The surface of this DUF1795 domain-containing protein from Polaromonas sp. A23 mixes aromatic and aliphatic side chains with charges of both signs. A binder has to cover the nonpolar patches without stranding charged groups away from water or a partner. Here, a 118-residue nanobody was mutated against that surface, each round starting from the parent sequence, meaning the best design up to that point. All structures and outcomes were computed, and none was measured experimentally.

Target sequence: MYKNTVFLKPAGWHELEGKAAANAFPMGTYATSPEPFSENKQFEMGITVQIFSGTQRLRGLEAKKAAVMFVKLALDKHKKEEVLMLSQMPSGDFERTVFRFRDAPPGLKPVIIHQFILANNVTDSMHVFTFESPEDTWAENWAKYGAPVISRLQVVPQLPIN

Starting nanobody: QVQLQESGGGLVQAGGSLRLSCAGSGRTFSNNPVAWFRQAPGKEREFVSSIEDFFRSTVYRDSVKGRFTIARDNAANAVYLQMNSLKPEDTAVYYCAARPNFMRLAYWGQGTQVTVSS

Here is the predicted structure of the unmutated complex.
Amino acid sequence: MYKNTVFLKPAGWHELEGKAAANAFPMGTYATSPEPFSENKQFEMGITVQIFSGTQRLRGLEAKKAAVMFVKLALDKHKKEEVLMLSQMPSGDFERTVFRFRDAPPGLKPVIIHQFILANNVTDSMHVFTFESPEDTWAENWAKYGAPVISRLQVVPQLPIN
Amino acid sequence: QVQLQESGGGLVQAGGSLRLSCAGSGRTFSNNPVAWFRQAPGKEREFVSSIEDFFRSTVYRDSVKGRFTIARDNAANAVYLQMNSLKPEDTAVYYCAARPNFMRLAYWGQGTQVTVSS
Repeated sequence: MYKNTVFLKPAGWHELEGKAAANAFPMGTYATSPEPFSENKQFEMGITVQIFSGTQRLRGLEAKKAAVMFVKLALDKHKKEEVLMLSQMPSGDFERTVFRFRDAPPGLKPVIIHQFILANNVTDSMHVFTFESPEDTWAENWAKYGAPVISRLQVVPQLPIN
Repeated sequence: QVQLQESGGGLVQAGGSLRLSCAGSGRTFSNNPVAWFRQAPGKEREFVSSIEDFFRSTVYRDSVKGRFTIARDNAANAVYLQMNSLKPEDTAVYYCAARPNFMRLAYWGQGTQVTVSS
């Protein structure tokens, strides 16, 4: 469990830990990948969770609007044809966003990035779950790893202290 | 291949100031998280400061808080590290790094030397 988030990482995958976590950006990122983490390795695929707490309290931007802005920043960086899915469904206290896009920075292999974003104005937080995989192996990796993890995600509004 | 280029290093007396720049090319550098690291001879590379794309959040190593300021200039496609009240222990090669995505290797510059004399 990570900051009121529950999911099952794939068996045998490694987690970003210790001081290696300080080298991951953005801050507050949990990451898991089939390969061990090091700052000098490029990984083919993985899952990340990024949590933005205090969106209104600290930044003056309610969480639902923060989710809209988060997607807009990625849209501004990408061509229309690189956006493969975008669905935003307001629901009571939170907004659920599914955002999938192709990302092909110069000098790197193209990847597909699938994001599941939960924004909750009551908890003043936004959770960004990301599955990233090379485009040429996306279908296999999504079916095997991405979809099962993302479909079983739970974000509790407030976790009891254990 | 995206390349980052640091500049602005040099020799300065203790108490002085320097402004480092990290410039990159391509759309993936613009608005990506950027961090500064430094490495003194015989020591491991250490985190100095970072700025995130979203919210523009900034993080600083404790020993540089209040003296260093990181800022982004999207129009110039650059990130700056303003270093004030420099101390001899700040002497190091300074590197900038940007990550296009969480799982990918960061783009790294070649480094710029900062030397602070007493």

Residues are numbered sequentially along each chain, not by an antibody scheme, and mutations always refer to the binder.

## Round 1

Asn101→Ser/Arg104→Lys/Leu105→Phe left predicted affinity about the same, and the parent sequence was retained. In CDR3, Arg104 had formed a salt bridge with target Glu132 and lain against target Leu108 and Val111. Lys104 paired with target Glu44 instead, Ser101 hydrogen-bonded to target Glu132, and Phe105 reached target Pro26. The new interactions may have offset those lost.

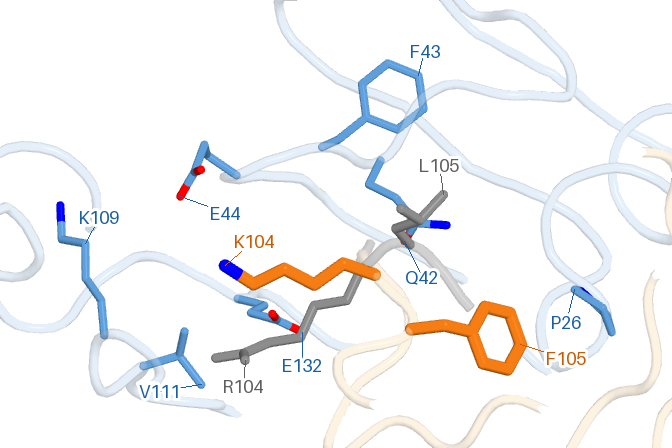
Arg104→Lys and Leu105→Phe, with old side chains in gray, new ones in orange and target residues, including Pro26, Glu44 and Glu132, in blue. In every panel, a dashed line is a polar contact in that particular model; the description keeps to bonds found in a majority of the models.

## Round 2

With Asp53→Gly/Phe54→Tyr/Arg104→Leu, the nanobody was predicted to bind worse. No reliable pose emerged, so only the old contacts offer clues. Two salt bridges were removed, including that of Asp53 with target Lys77. A hydroxyl was also added to CDR2 residue 54, which had occupied a hydrophobic patch including target Phe52, Met69, Phe70 and Leu73.

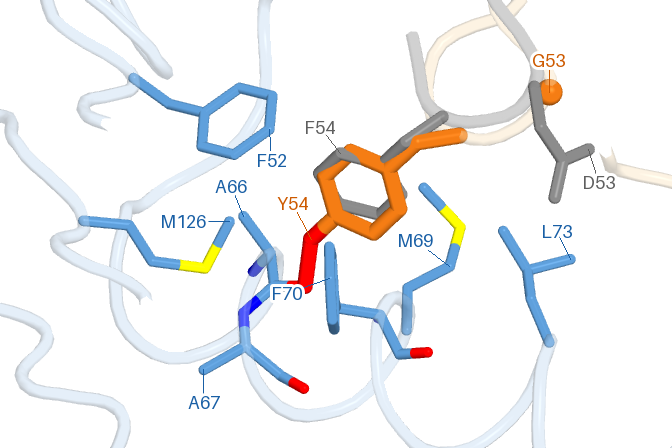
Phe54→Tyr and Asp53→Gly, with target Phe52, Met69, Phe70 and Leu73.

## Round 3

Asn32→Tyr/Leu105→Tyr strengthened the modelled interaction and became the parent sequence. In CDR1, Tyr32 rested against target Lys77, to which Asn32 had hydrogen-bonded; an aromatic ring suits lysine's long aliphatic stem. Position 105 exchanged packing along target Asn40 to Gln42 for a backbone hydrogen bond to Gln42. The pose also shifted, pairing framework Arg61 with target Glu39, so the gain may have been partly indirect.

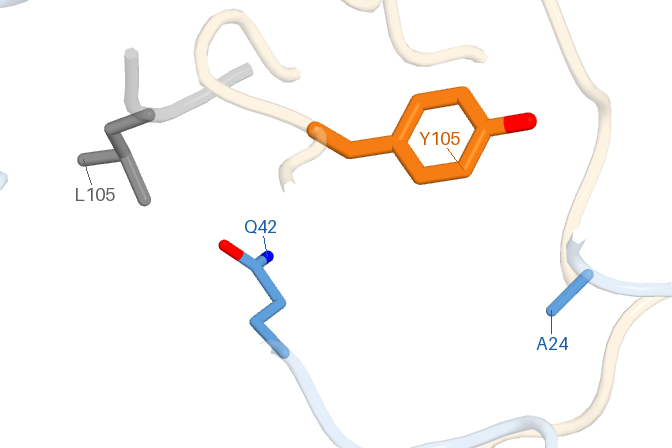
Leu105→Tyr near target Ala24 and Gln42, with the old binder overlaid on the new pose.

## Round 4

Predicted affinity fell sharply with Arg99→Tyr/Asn101→Met/Arg104→Tyr. In the parent sequence, Asn101 and Arg104 both engaged target Asp103, through a hydrogen bond and a salt bridge respectively. Met101 only grazed the target, while Tyr104 moved to target Phe37 and Phe43, and Tyr99 met target Phe25. This aromatic packing apparently could not compensate for the lost polar bonds and CDR1 contacts.

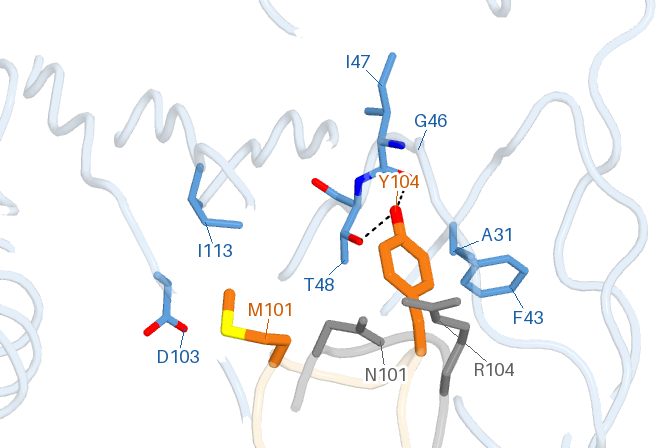
Arg104→Tyr and Asn101→Met with target Phe43, Asp103 and Ile113, the old binder overlaid on the new pose.

## Round 5

The Tyr32→Ser/Ser57→Gly variant was predicted to bind much more weakly. Neither new residue kept a stable contact, and neighboring Asn31 lost its packing against target Leu73 and Lys77 as the pose shifted. Because Ser57 had only brushed target Arg59, removal of the Tyr32 ring seemed the likelier cause.

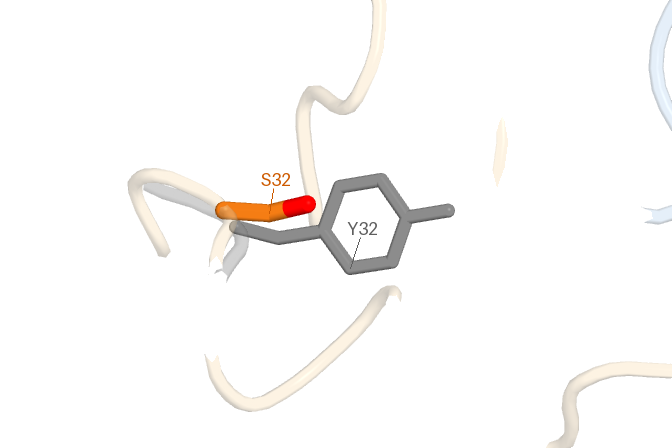
Tyr32→Ser, with the old binder overlaid on the new pose and no target residue near enough to draw.

## Round 6

Thr58→Leu/Met103→Tyr/Tyr105→Gln greatly weakened the modelled interaction. The variant could not be placed with confidence. Thr58 had made no steady contact, whereas Met103 had nestled among target Phe25, Phe43 and Glu132, where a rigid ring may have fitted poorly.

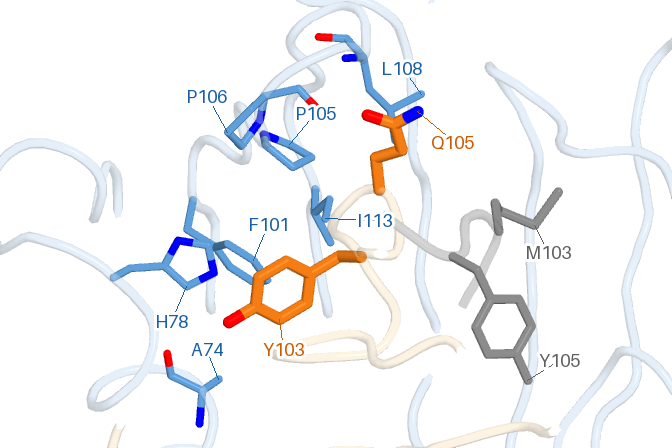
Met103→Tyr and Tyr105→Gln overlaid on the earlier design's pose, with target Pro105, Leu108 and Ile113.

## Round 7

For Thr28→Gln/Phe54→His/Phe102→Leu/Tyr105→Gln, predicted binding was far worse. The smaller, more polar His54 retained only target Phe70 and Leu73 from the hydrophobic patch, and Gln105 lost the backbone bond to target Gln42. Leu102 left target Gln50 and Phe70 for Thr29 and Thr48, and Gln28 moved from target Asp76 to Lys77. With the pose shifting too, no single cause could be assigned.

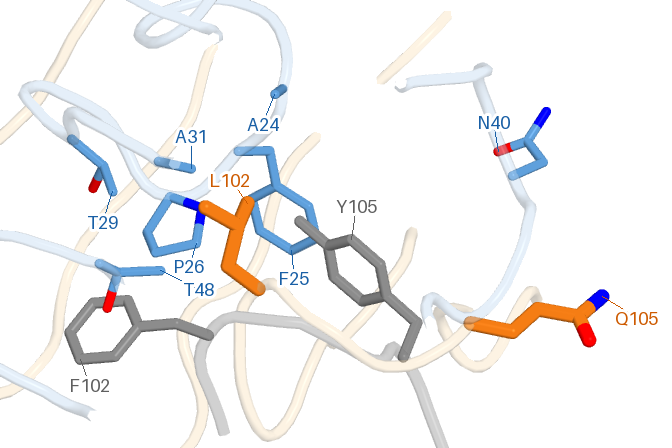
Phe102→Leu and Tyr105→Gln, with target Thr29, Asn40 and Thr48.

## Round 8

Phe55→Ile/Ser57→Asp/Pro100→Leu/Arg104→Asn made no appreciable difference to predicted affinity and was not kept. Asp57 gained a salt bridge with target Arg59, and Leu100 reached target Pro105. Meanwhile, Ile55 covered less than Phe55 had, and Asn104 traded the salt bridge with target Asp103 for a hydrogen bond to the backbone of target Phe43. Gains and losses plausibly cancelled.

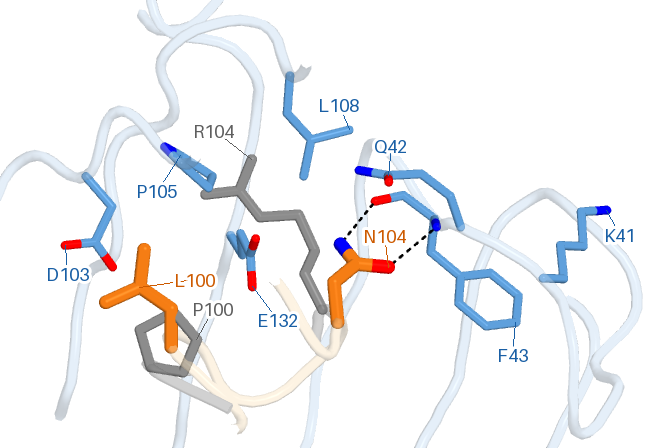
Arg104→Asn and Pro100→Leu, with target Phe43, Asp103 and Pro105.

## Round 9

Predicted affinity rose substantially with Phe54→Leu/Asn101→Thr/Phe102→Met/Met103→Leu, and all four mutations were carried forward. Leu103 packed against target Phe43, Met45, Gly46 and Glu132 and formed a main-chain hydrogen bond with Phe43. Thr101 hydrogen-bonded to target Glu132, and the flexible Met102 settled against target Pro26, Thr48 and Gln50. Leu54 touched less than Phe54 had but kept nonpolar contact with target Met69, Phe70 and Leu73. A better-seated CDR3 was the likely explanation, although no mutation was tested alone.

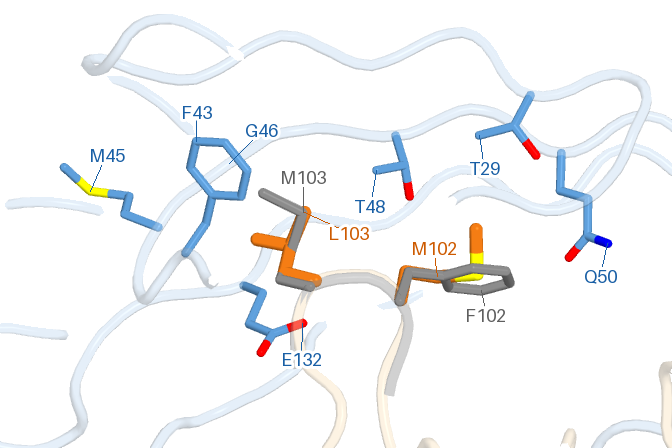
Met103→Leu and Phe102→Met, with target Phe43, Met45, Thr48, Gln50 and Glu132.

## Round 10

Tyr32→Glu/Leu54→Ile/Met102→Trp/Ala106→Gly lowered predicted affinity. Despite its complementary charge, Glu32 hardly touched target Lys77. Ile54 reached target Phe52 but lost Met69 and Leu73, and Gly106 gave up packing on target Pro105. Trp102 made new hydrogen bonds to target Thr48 and Glu132, which apparently did not make up for these losses.

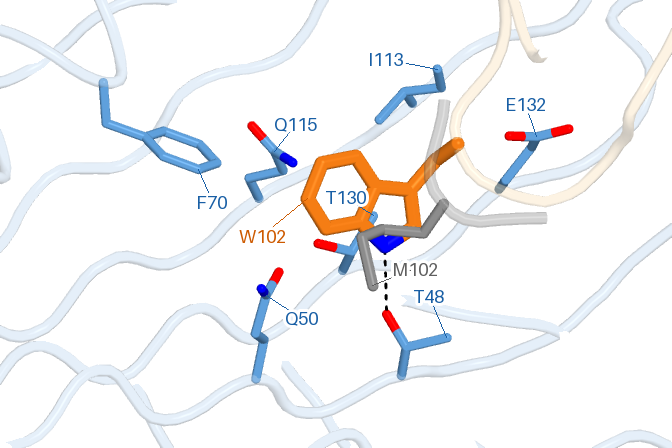
Met102→Trp, with target Thr48, Phe70, Thr130 and Glu132.

## Round 11

The modelled interaction became much weaker with Phe55→Gln/Leu103→His/Arg104→His. No dependable pose was found. Polar side chains had replaced both Leu103 and Phe55, which had spanned target Phe52, Thr55, Arg59, Leu61 and Ala66. Histidine, shorter than arginine and mostly neutral, was also unlikely to preserve the salt bridge with target Asp103.

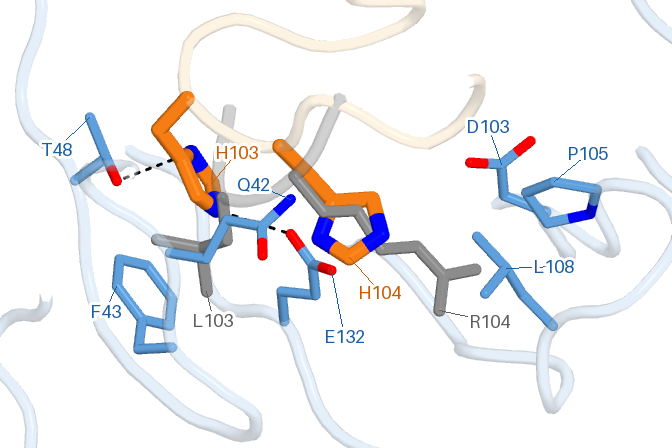
Leu103→His and Arg104→His, with target Phe43, Asp103 and Glu132.

## Round 12

Asp53→Pro/Met102→Pro/Leu103→Tyr was predicted to bind more weakly than the parent sequence. Pro53 gained packing on target Leu73, but Pro102 only skimmed the target's strands. Tyr103 lost the main-chain bond with target Phe43 and the contacts with target Met45, Gly46 and Glu132. Proline's constrained backbone and tyrosine's bulk may both have unseated the loop.

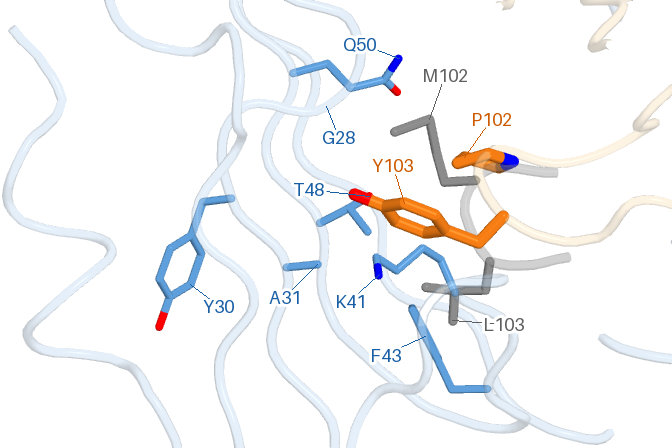
Leu103→Tyr and Met102→Pro, with target Phe43, Thr48 and Gln50.

## Round 13

Ser57→Asp/Pro100→Ser/Ala106→Gly was predicted to bind more tightly and replaced the parent sequence. Asp57 turned a hydrogen bond with target Arg59 into a salt bridge, and Ser100 hydrogen-bonded to target Asp103, which proline had merely lain against. Gly106 made little contact, but the backbones of Met102 and Leu103 now bonded to target Glu132, perhaps because the loop had more freedom. Asp57 and Gly106 had each appeared in variants that brought no gain, so context apparently mattered.

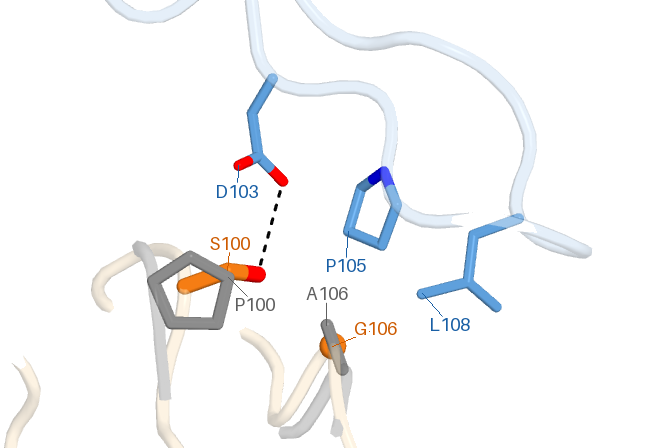
Pro100→Ser and Ala106→Gly, with target Asp103, Pro105 and Leu108.

## Round 14

A large drop in predicted affinity followed Asn31→Met/Ser100→His/Tyr105→Gln/Tyr107→Leu. His100 and Gln105 preserved their predecessors' hydrogen bonds. Met31, however, lost those that Asn31 had made to target Leu73 and Lys77, and Leu107 did not reproduce the packing of Tyr107 on target Pro105. Tyr32 also left target Lys77, suggesting that CDR1 had loosened as the pose shifted.

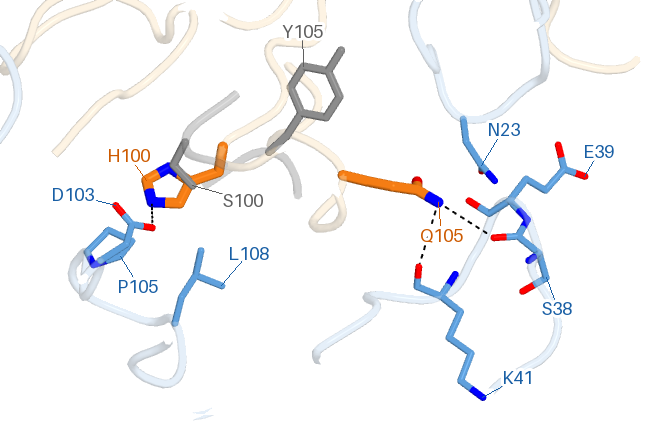
Tyr105→Gln and Ser100→His, with target Glu39, Asp103 and Pro105.

## Round 15

With Ser100→Phe/Arg104→Glu/Tyr105→Ile/Tyr107→Trp, the nanobody was predicted to bind far worse. Phe100 could not hydrogen-bond to target Asp103 as serine had, and Glu104, probably repelled by that acid, made no stable contact. In the shifted pose, Ile105 moved to target Leu16 and Phe37, and Trp107 left target Pro105.

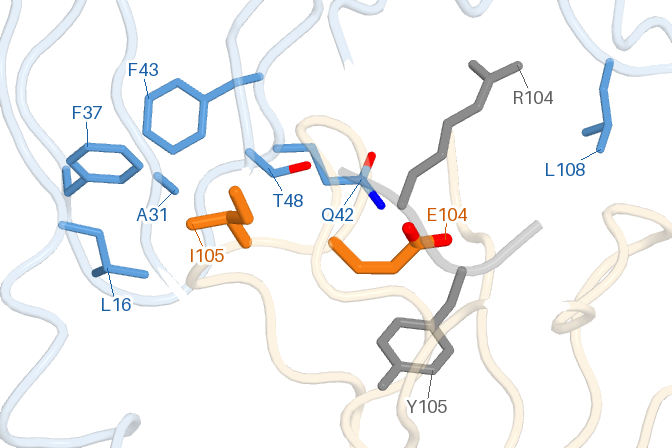
Arg104→Glu and Tyr105→Ile, with target Leu16, Phe37 and Gln42.

## Round 16

Leu103→Asp/Arg104→His/Tyr107→Pro sharply reduced predicted affinity. The nanobody adopted a different pose, with Asp103 of the binder grazing target Glu17, His104 against target Leu16 and Ser38, and Pro107 making no steady contact. Burying a carboxylate in the former Leu103 site, beside target Glu132, would probably have been costly.

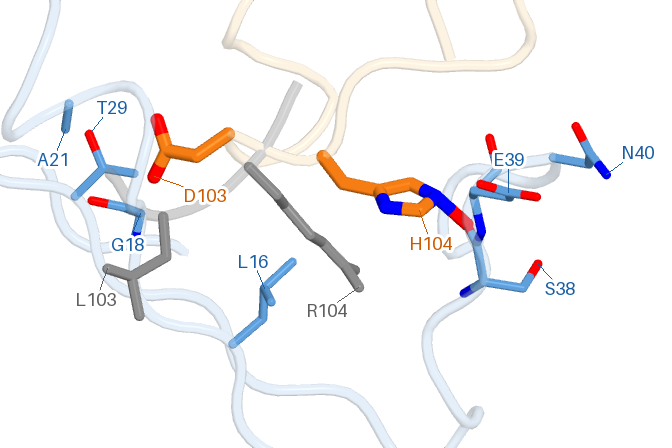
Arg104→His and Leu103→Asp with target Leu16, Ala21 and Ser38, the old binder overlaid on the new pose.

## Round 17

The modelled interaction weakened greatly with Val59→Ile/Leu103→Met/Tyr105→Arg/Tyr107→Lys. Met103 made only slight contact where leucine had packed extensively, and Lys107 lost target Pro105. Ile59 moved from target Asn23 to Ala22 and Pro26. Arg105 left target Gln42 for a salt bridge with target Asp103, possibly drawing the loop out of position. Methionine had packed well at 103 in the starting design, so it was unlikely to be the whole explanation.

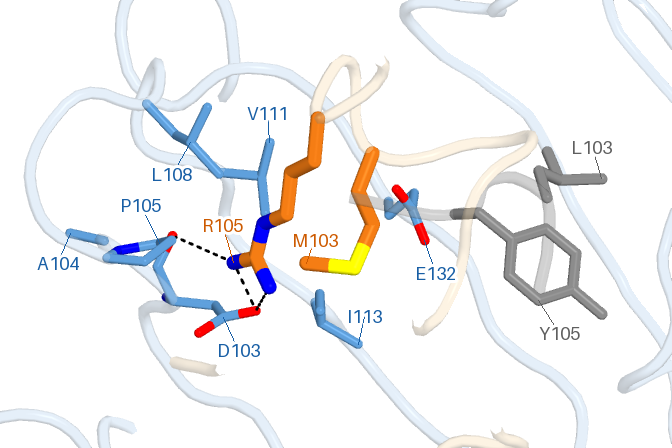
Leu103→Met and Tyr105→Arg with target Asp103, Pro105 and Glu132, the old binder overlaid on the new pose.

## The final design and the target's preferences

The best design came from round 13 and included the mutations of rounds 3 and 9. Its interface was modelled with confidence, and it was predicted to bind far more tightly than the starting nanobody.

Final nanobody: QVQLQESGGGLVQAGGSLRLSCAGSGRTFSNYPVAWFRQAPGKEREFVSSIEDLFRDTVYRDSVKGRFTIARDNAANAVYLQMNSLKPEDTAVYYCAARSTMLRYGYWGQGTQVTVSS

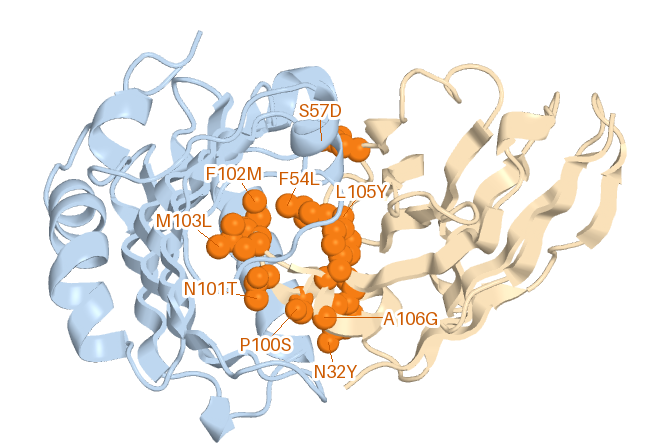
The final complex, with the target in pale blue, the binder in pale orange and side chains differing from the start as orange spheres.

Because mutations were always combined, preferences at single positions remain inferences. In CDR3, the predictions favored leucine at 103 against target Phe43 and Met45, a flexible hydrophobic residue at 102, and small hydroxyl-bearing residues at 100 and 101 for target Asp103 and Glu132. Arg104 paired with target Asp103, although variants with lysine or asparagine there held level. Tyrosines at 105 and 107 completed the loop's contacts.

In CDR2, the predictions favored hydrophobic side chains at 54 and 55 over the patch around target Phe52, Phe70 and Leu73, and aspartate at 57 opposite target Arg59. In CDR1, they favored Asn31 and an aromatic residue at 32 against target Lys77. They disfavored combinations that put polar groups at 54 or 55, rings or charge at 103, or an acid at 104, as well as those that removed Tyr32 or Tyr107.